# Mutations in a minibinder against ribosomal protein uS9

The target is bacterial small ribosomal subunit protein uS9.

Target sequence: MASRRPVYATGKRKEAVAKLWLIPGGTGKEDINGRGMLDYFGRESLIILIKQPLVAAELEGKFDIKANLLGGGKSGQAGALRLAIARALVKHNPELKPLMRQNGFLTRDAREVERKKYGQPKARKRFQFSKR

Starting binder sequence: GELEREYRDVLRDVREMKMVLRLNKNLLRVLKRQLRAMKNSSPEDKEVARQIIRNTKRLIRNQERYYRELQRMLREVERKMAAQ

All structures and binding outcomes described here are computer predictions rather than measurements.

1. The first candidate carries M38K in the binder's loop, where Met38 rests against the target's Glu44 and Ile48. It ranks far worse than the starting design, which remains the parent. No reliable binding arrangement emerges. Lysine might seem a match for the nearby glutamate, but its charge probably makes it a poor cover for the isoleucine.

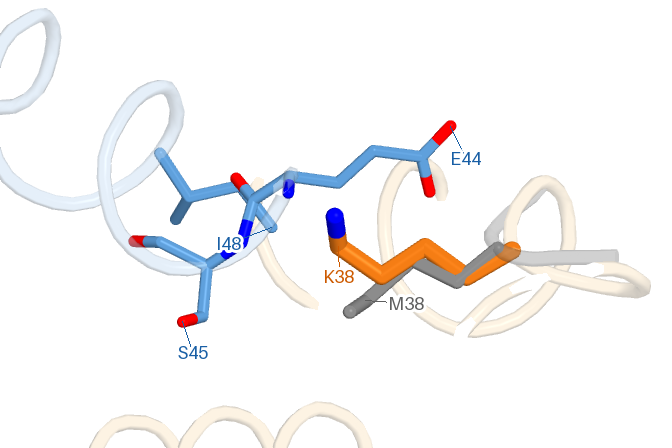
M38K overlaid on the parent's pose near target Glu44, Ser45 and Ile48, with the old side chain gray, the new one orange and target residues blue. Only one of the repeated predictions is pictured each time, with dashes for its possible hydrogen bonds; the text goes by what most predictions agree on, which may be fewer bonds.

2. Q34E in the binder's first helix is combined with Q63E and E69Y in its second. Gln34 lies against target Ile48, while Gln63 and Glu69 only graze target Gln102 and Pro121, respectively. Predicted affinity falls sharply, and the set is dropped. The complex is too uncertain to interpret, although a charge beside the hydrophobic Ile48 is one possible cause.

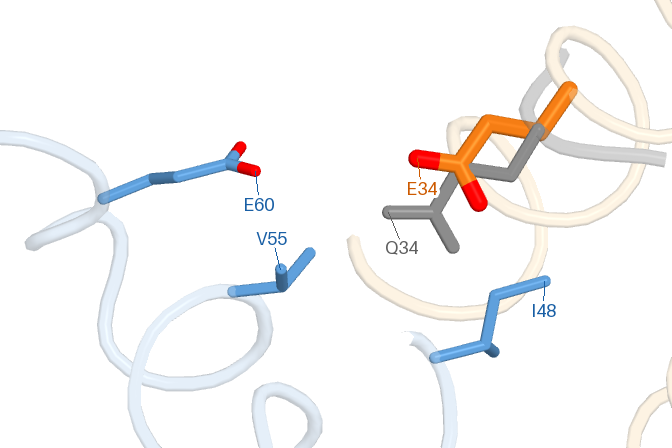
Q34E overlaid on the parent's pose, with target Ile48, Val55 and Glu60.

3. This candidate combines D13E, D45Y and A49F. Binder Asp45, in the second helix, forms a salt bridge with target Arg43 and hydrogen bonds with target Glu44 and Ser45; binder Asp13 and Ala49 merely brush target Arg124 and Ile48. The combination is computed to be strongly unfavorable and is discarded. It yields no dependable pose. Tyrosine cannot form the salt bridge, and the aromatic rings may also crowd this end of the interface.

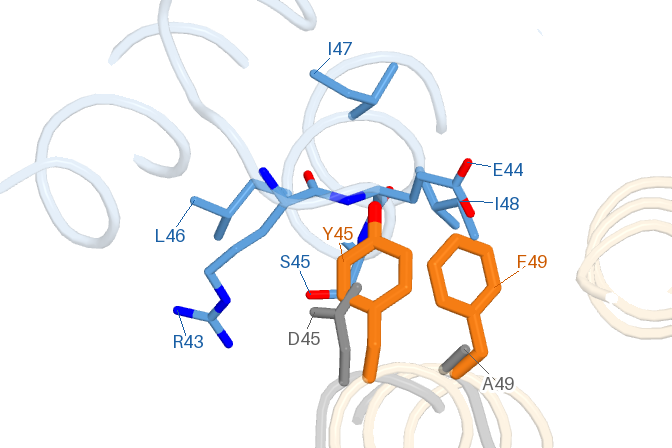
D45Y and A49F overlaid on the parent's pose, beside target residues Arg43 through Ile48.

4. M17P, L23W and D45T are introduced together. In the binder's first helix, Met17 lightly touches target Gln102 and Leu23 sits against target Glu58 and Leu99, while binder Asp45 pairs with target Arg43. The candidate ranks far below the parent and is not kept. Its placement is unresolved, and each mutation is suspect: proline disrupts helices, tryptophan needs more room than leucine, and threonine lacks aspartate's charge.

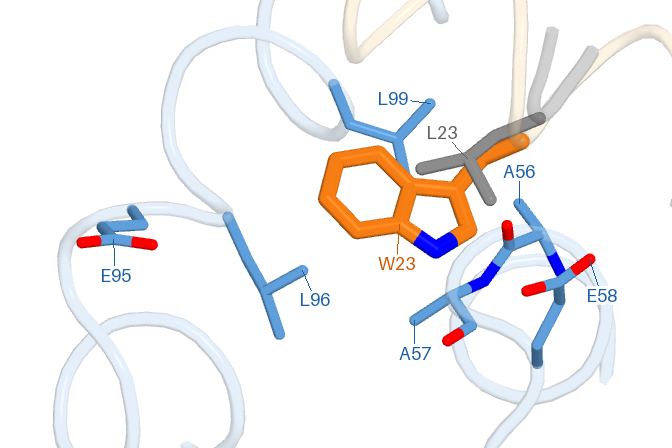
L23W overlaid on the parent's pose, with target residues including Ala56, Glu58 and Leu99.

5. M38E puts an acid in place of the binder's loop methionine, which contacts target Glu44 and Ile48. Predicted affinity falls steeply, leaving the parent unchanged. Again no trustworthy pose forms. Since both charges fail here, losing methionine's nonpolar packing is a likelier explanation than repulsion from target Glu44 alone.

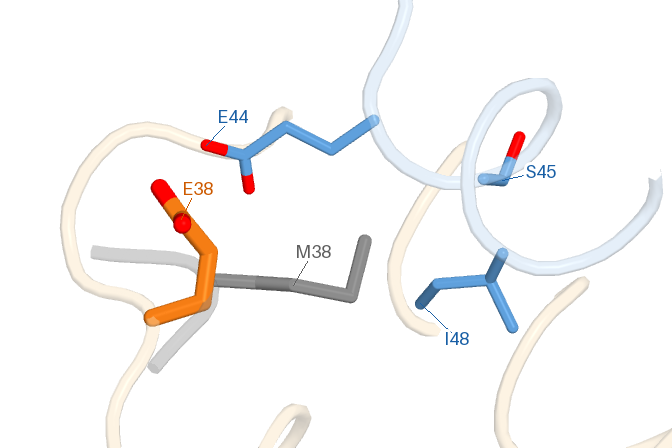
M38E overlaid on the parent's pose, near target Glu44, Ser45 and Ile48.

6. E16D and N26F both alter the binder's first helix, where Glu16 leans on target Pro98 and Asn26 hydrogen bonds to target Glu58. The pair ranks worse and is set aside. The model cannot place it with confidence. The shorter aspartate may fall short of the proline, and phenylalanine offers the glutamate no polar partner, but their effects cannot be separated.

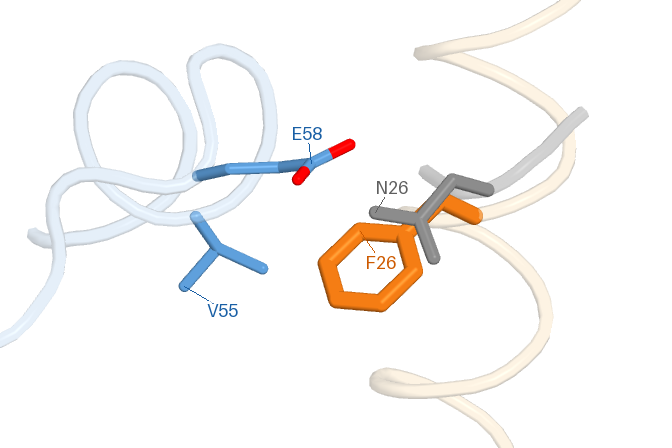
N26F with target Val55 and Glu58.

7. I52L and L59A lie in the binder's second helix. Ile52 only skims target Ser45, Ile48 and Gln52, whereas Leu59 presses against target Asn103. Predicted affinity rises, and this candidate becomes the parent. The binder shifts: its Leu52 settles against target Leu49 and Gln52, its Ala59 just reaches target Gln102, and its Asn62 gains a hydrogen bond to target Tyr118. Leucine's different branching may fit the target helix better, and the smaller alanine may permit the movement.

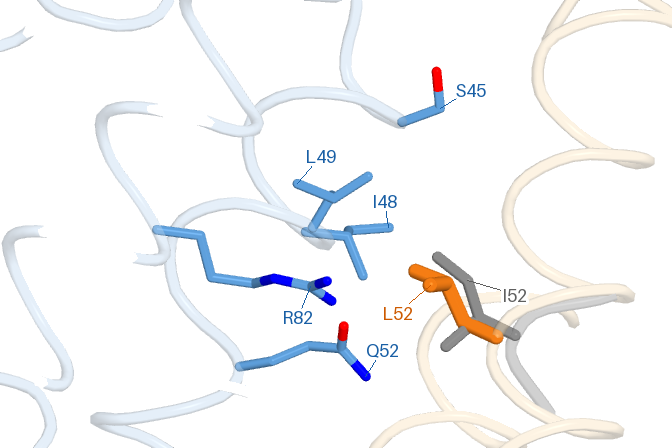
I52L among target Ser45, Ile48, Leu49, Gln52 and Arg82.

8. A49V enlarges a residue of the binder's second helix that has no persistent target contact in the parent. The mutation is predicted to be helpful and is carried forward. Val49 now meets target Ser45 and Ile48, although binder Asn62 loses its hydrogen bond to target Tyr118. A modest addition of nonpolar volume apparently fills a gap and outweighs that loss.

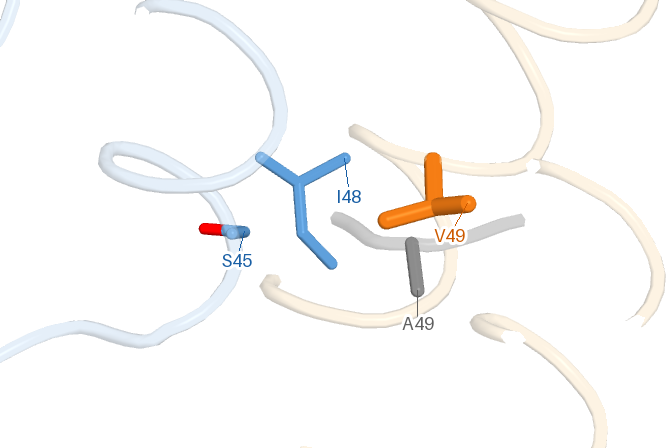
A49V beside target Ser45 and Ile48.

9. The next candidate has L23E, D45S and E69R. Binder Leu23 contacts target Glu58 and Leu99, and binder Asp45 and Glu69 form salt bridges with target Arg43 and Arg124, respectively. The set is predicted to be very harmful, so the parent stands. No credible pose results. Plausible causes include an acid forced between a leucine and another acid, and the removal of both charge pairs.

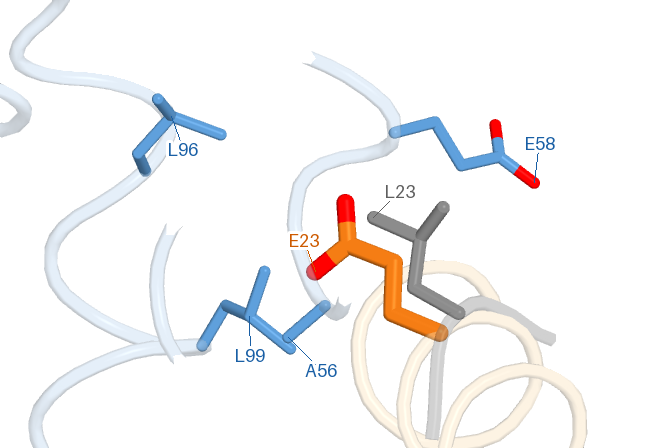
L23E overlaid on the parent's pose, with target Ala56, Glu58, Leu96 and Leu99.

10. D45S is now paired with E69D, altering the binder residues that bridge to target Arg43 and Arg124. This candidate ranks far worse and is abandoned. Binder Ser45 hydrogen bonds to target Glu44 and the backbone of target Ser45, but neither salt bridge survives. The pose moves, and binder Val30 and Gln34 lose their hold on target Val55 and Ile48. The new hydrogen bonds seem a poor substitute for the charge pairs and packing.

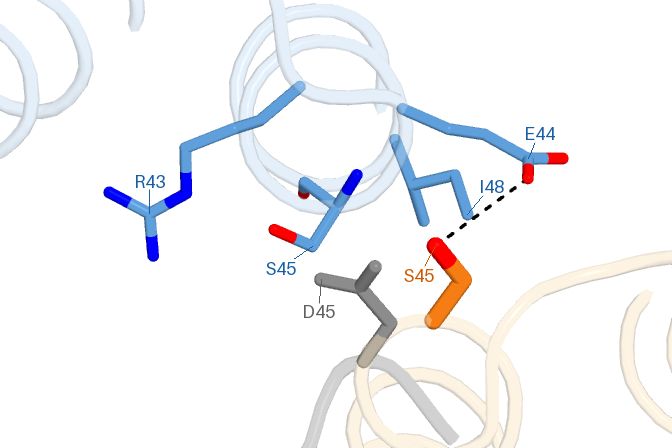
D45S with target Arg43, Glu44, Ser45 and Ile48.

11. E16Q and M17Q place neighboring amides in the binder's first helix, where Glu16 rests on target Pro98 and Met17 scarcely reaches target Gln102. The pair is computed to be favorable and forms the new parent. Gln16 keeps the proline contact, and Gln17 hydrogen bonds to target Gln102. Elsewhere, binder Leu52 gains contact with target Ile48, while binder Val20 leaves target Gln102. The amide pairing is a likely benefit, though removing the charge at position 16 may also contribute.

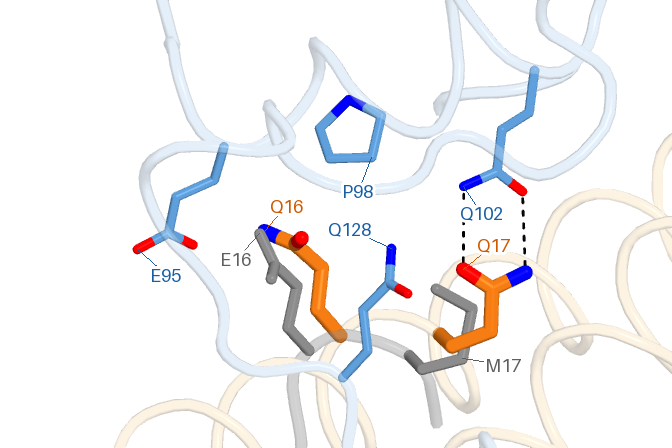
E16Q and M17Q near target Glu95, Pro98, Gln102 and Gln128.

12. N26H and Q34W add rings to the binder's first helix. Asn26 now only grazes target Val55 and Glu58, and Gln34 lies on target Ile48. Predicted affinity is essentially unchanged, and the parent is retained. His26 contacts both neighbors and hydrogen bonds to the backbone of target Val55, while Trp34 spans target Ile48 and Val55. The contacts do not explain why this added packing brings no gain.

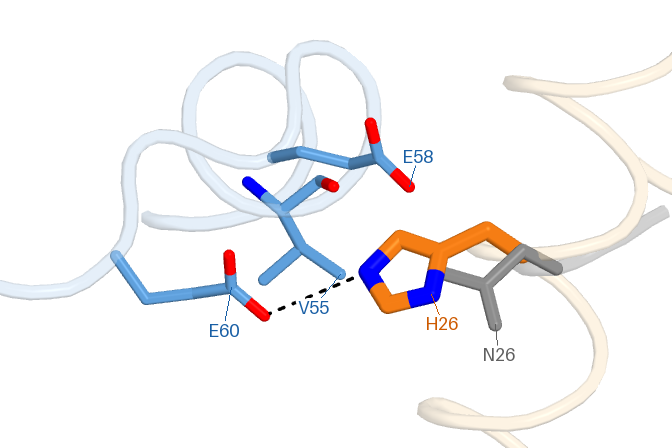
N26H with target Val55, Glu58 and Glu60.

13. N24S, Q34H and V48L involve both binder helices. Asn24 hydrogen bonds to target Asn103, Gln34 touches target Ile48, and Val48 touches target Ser45. The candidate ranks better and replaces the parent. Ser24 and His34 preserve the old contacts, while binder Leu48 extends to target Leu49. Binder Leu27 gains target Gln52 and Phe105, and binder Val20 regains target Gln102, although binder Val49 loses target Ile48. The longer leucine and shorter serine may seat the helices more snugly, but no single mutation can be credited.

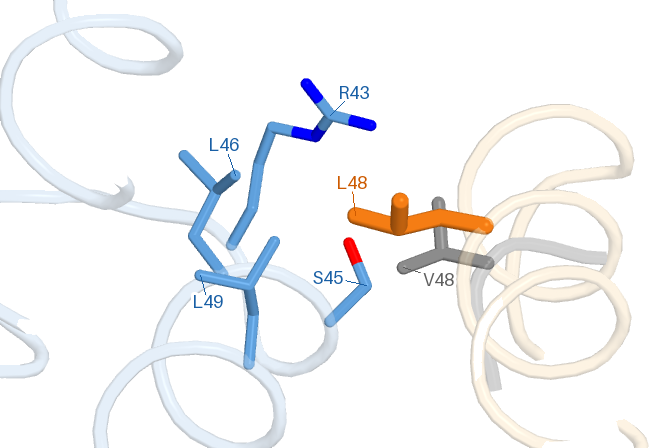
V48L among target Arg43, Ser45, Leu46 and Leu49.

14. Q16E, Q17M and S24N restore starting residues in the binder's first helix. In the parent, Gln16 contacts target Pro98, while Gln17 and Ser24 hydrogen bond to target Gln102 and Asn103. Predicted affinity falls a long way, and the reversions are rejected. Glu16 and Asn24 keep their partners, but Met17 makes no hydrogen bond. Binder Leu27 loses target Gln52 and Phe105, and binder Gln63 loses its bond to the backbone of target Gln102. New contacts from binder Met73 to target Pro121 and Ala123 apparently cannot compensate, suggesting that the parent's trio supports the fit of both helices.

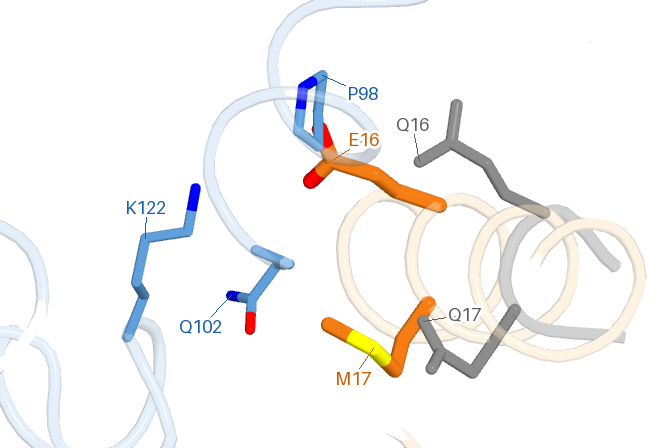
Q16E and Q17M with target Pro98, Gln102 and Lys122.

15. N26D changes a binder residue that lies just within reach of target Val55 and Glu58. The mutation is predicted to be harmless but offers no advantage, and it is not adopted. Asp26 sits close to the like charge of target Glu58. Its tolerance suggests a peripheral position where water can screen the repulsion.

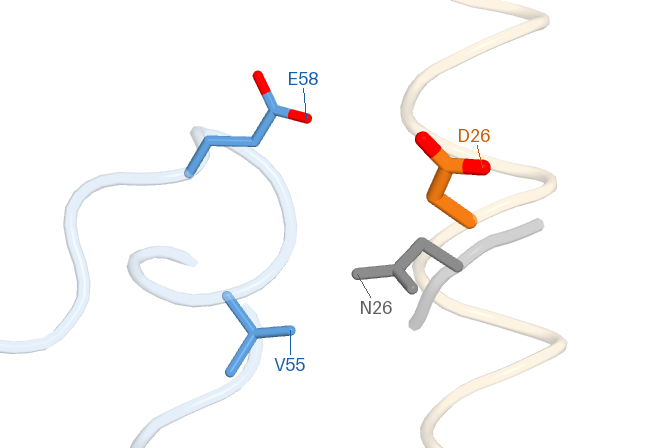
N26D near target Val55 and Glu58.

16. D13H in the binder's first helix accompanies S41T in its loop. Neither old residue has a lasting target contact in the parent. The candidate ranks about level, so the parent stays. His13 reaches target Phe129, while Thr41 remains unengaged. A contact with the target's presumably flexible tail may be worth little.

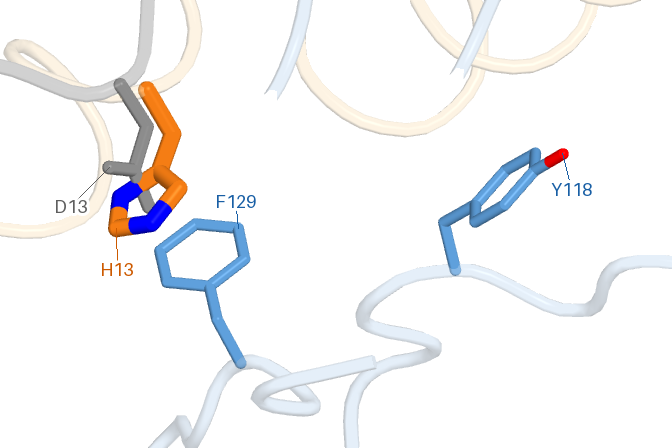
D13H with target Tyr118 and Phe129.

17. N26Q and Q63G are made together. Binder Asn26 skims target Val55 and Glu58, and binder Gln63 lies against target Gln102, hydrogen bonding to its backbone. The pair is computed to be neutral and is left behind. Gln26 hydrogen bonds to target Glu58, whereas Gly63 gives up its predecessor's bond. The backbone of binder Ala59 bonds to target Gln102 instead, so gains and losses may cancel.

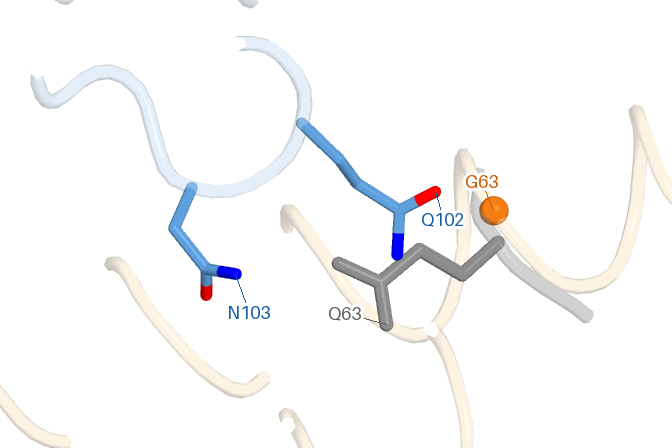
Q63G beside target Gln102 and Asn103.

18. This candidate carries H34Y, N62Q and E78M. Binder His34 rests on target Ile48, Asn62 brushes target Arg115 and Lys116, and Glu78 has no stable partner. Predicted affinity holds steady, and the parent is kept. Tyr34 maintains the isoleucine contact, Gln62 meets target Lys117 and Tyr118, and Met78 stays clear of the target. Position 34 appears to accept various uncharged side chains.

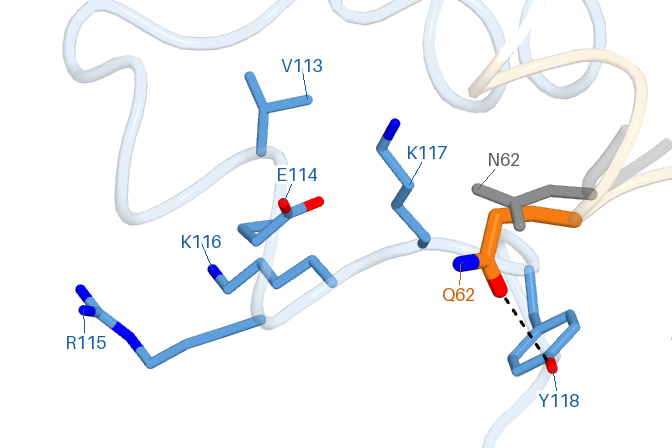
N62Q alongside target residues Val113 through Tyr118.

The best design overall is candidate 13, which ranks far better than the start and has a confidently predicted interface. It carries E16Q, M17Q, N24S, Q34H, V48L, A49V, I52L and L59A.

Final binder sequence: GELEREYRDVLRDVRQQKMVLRLSKNLLRVLKRHLRAMKNSSPEDKELVRQLIRNTKRAIRNQERYYRELQRMLREVERKMAAQ

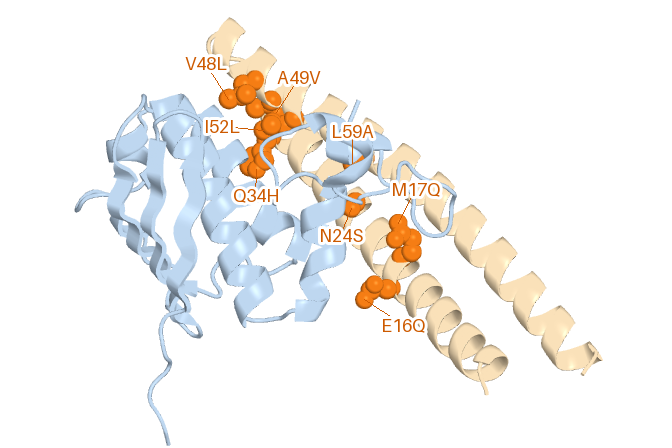
The final complex, with the target pale blue, the binder pale orange and side chains that differ from the start as orange spheres.

Against uS9, the predictions favor medium-sized aliphatic side chains along both binder helices. In the first, Val20, Leu23, Leu27 and Val30 cover the target surface formed by Val55, Ala56, Pro98, Leu99 and Phe105. In the second, Leu48, Val49 and Leu52 fit against target Ser45, Ile48, Leu49 and Gln52. Around this core, the predictions favor neutral polar residues: binder Gln16 by target Pro98, Gln17 for target Gln102, and Ser24 for target Asn103. Binder Asp45 pairs with target Arg43, and every candidate replacing it ranks far worse, though always with other mutations present. Binder Arg22 and Arg58 also form salt bridges, with target Glu58 and Glu114, but are never varied.

The predictions disfavor either charge at binder position 38, at least in the starting design. Less certainly, because they occur only in combinations, they disfavor tryptophan or glutamate at binder position 23, glutamate at 34, phenylalanine at 49 and proline in the first helix. Position 26 tolerates several polar residues and position 34 several rings, while extra contacts at the margins bring no computed benefit.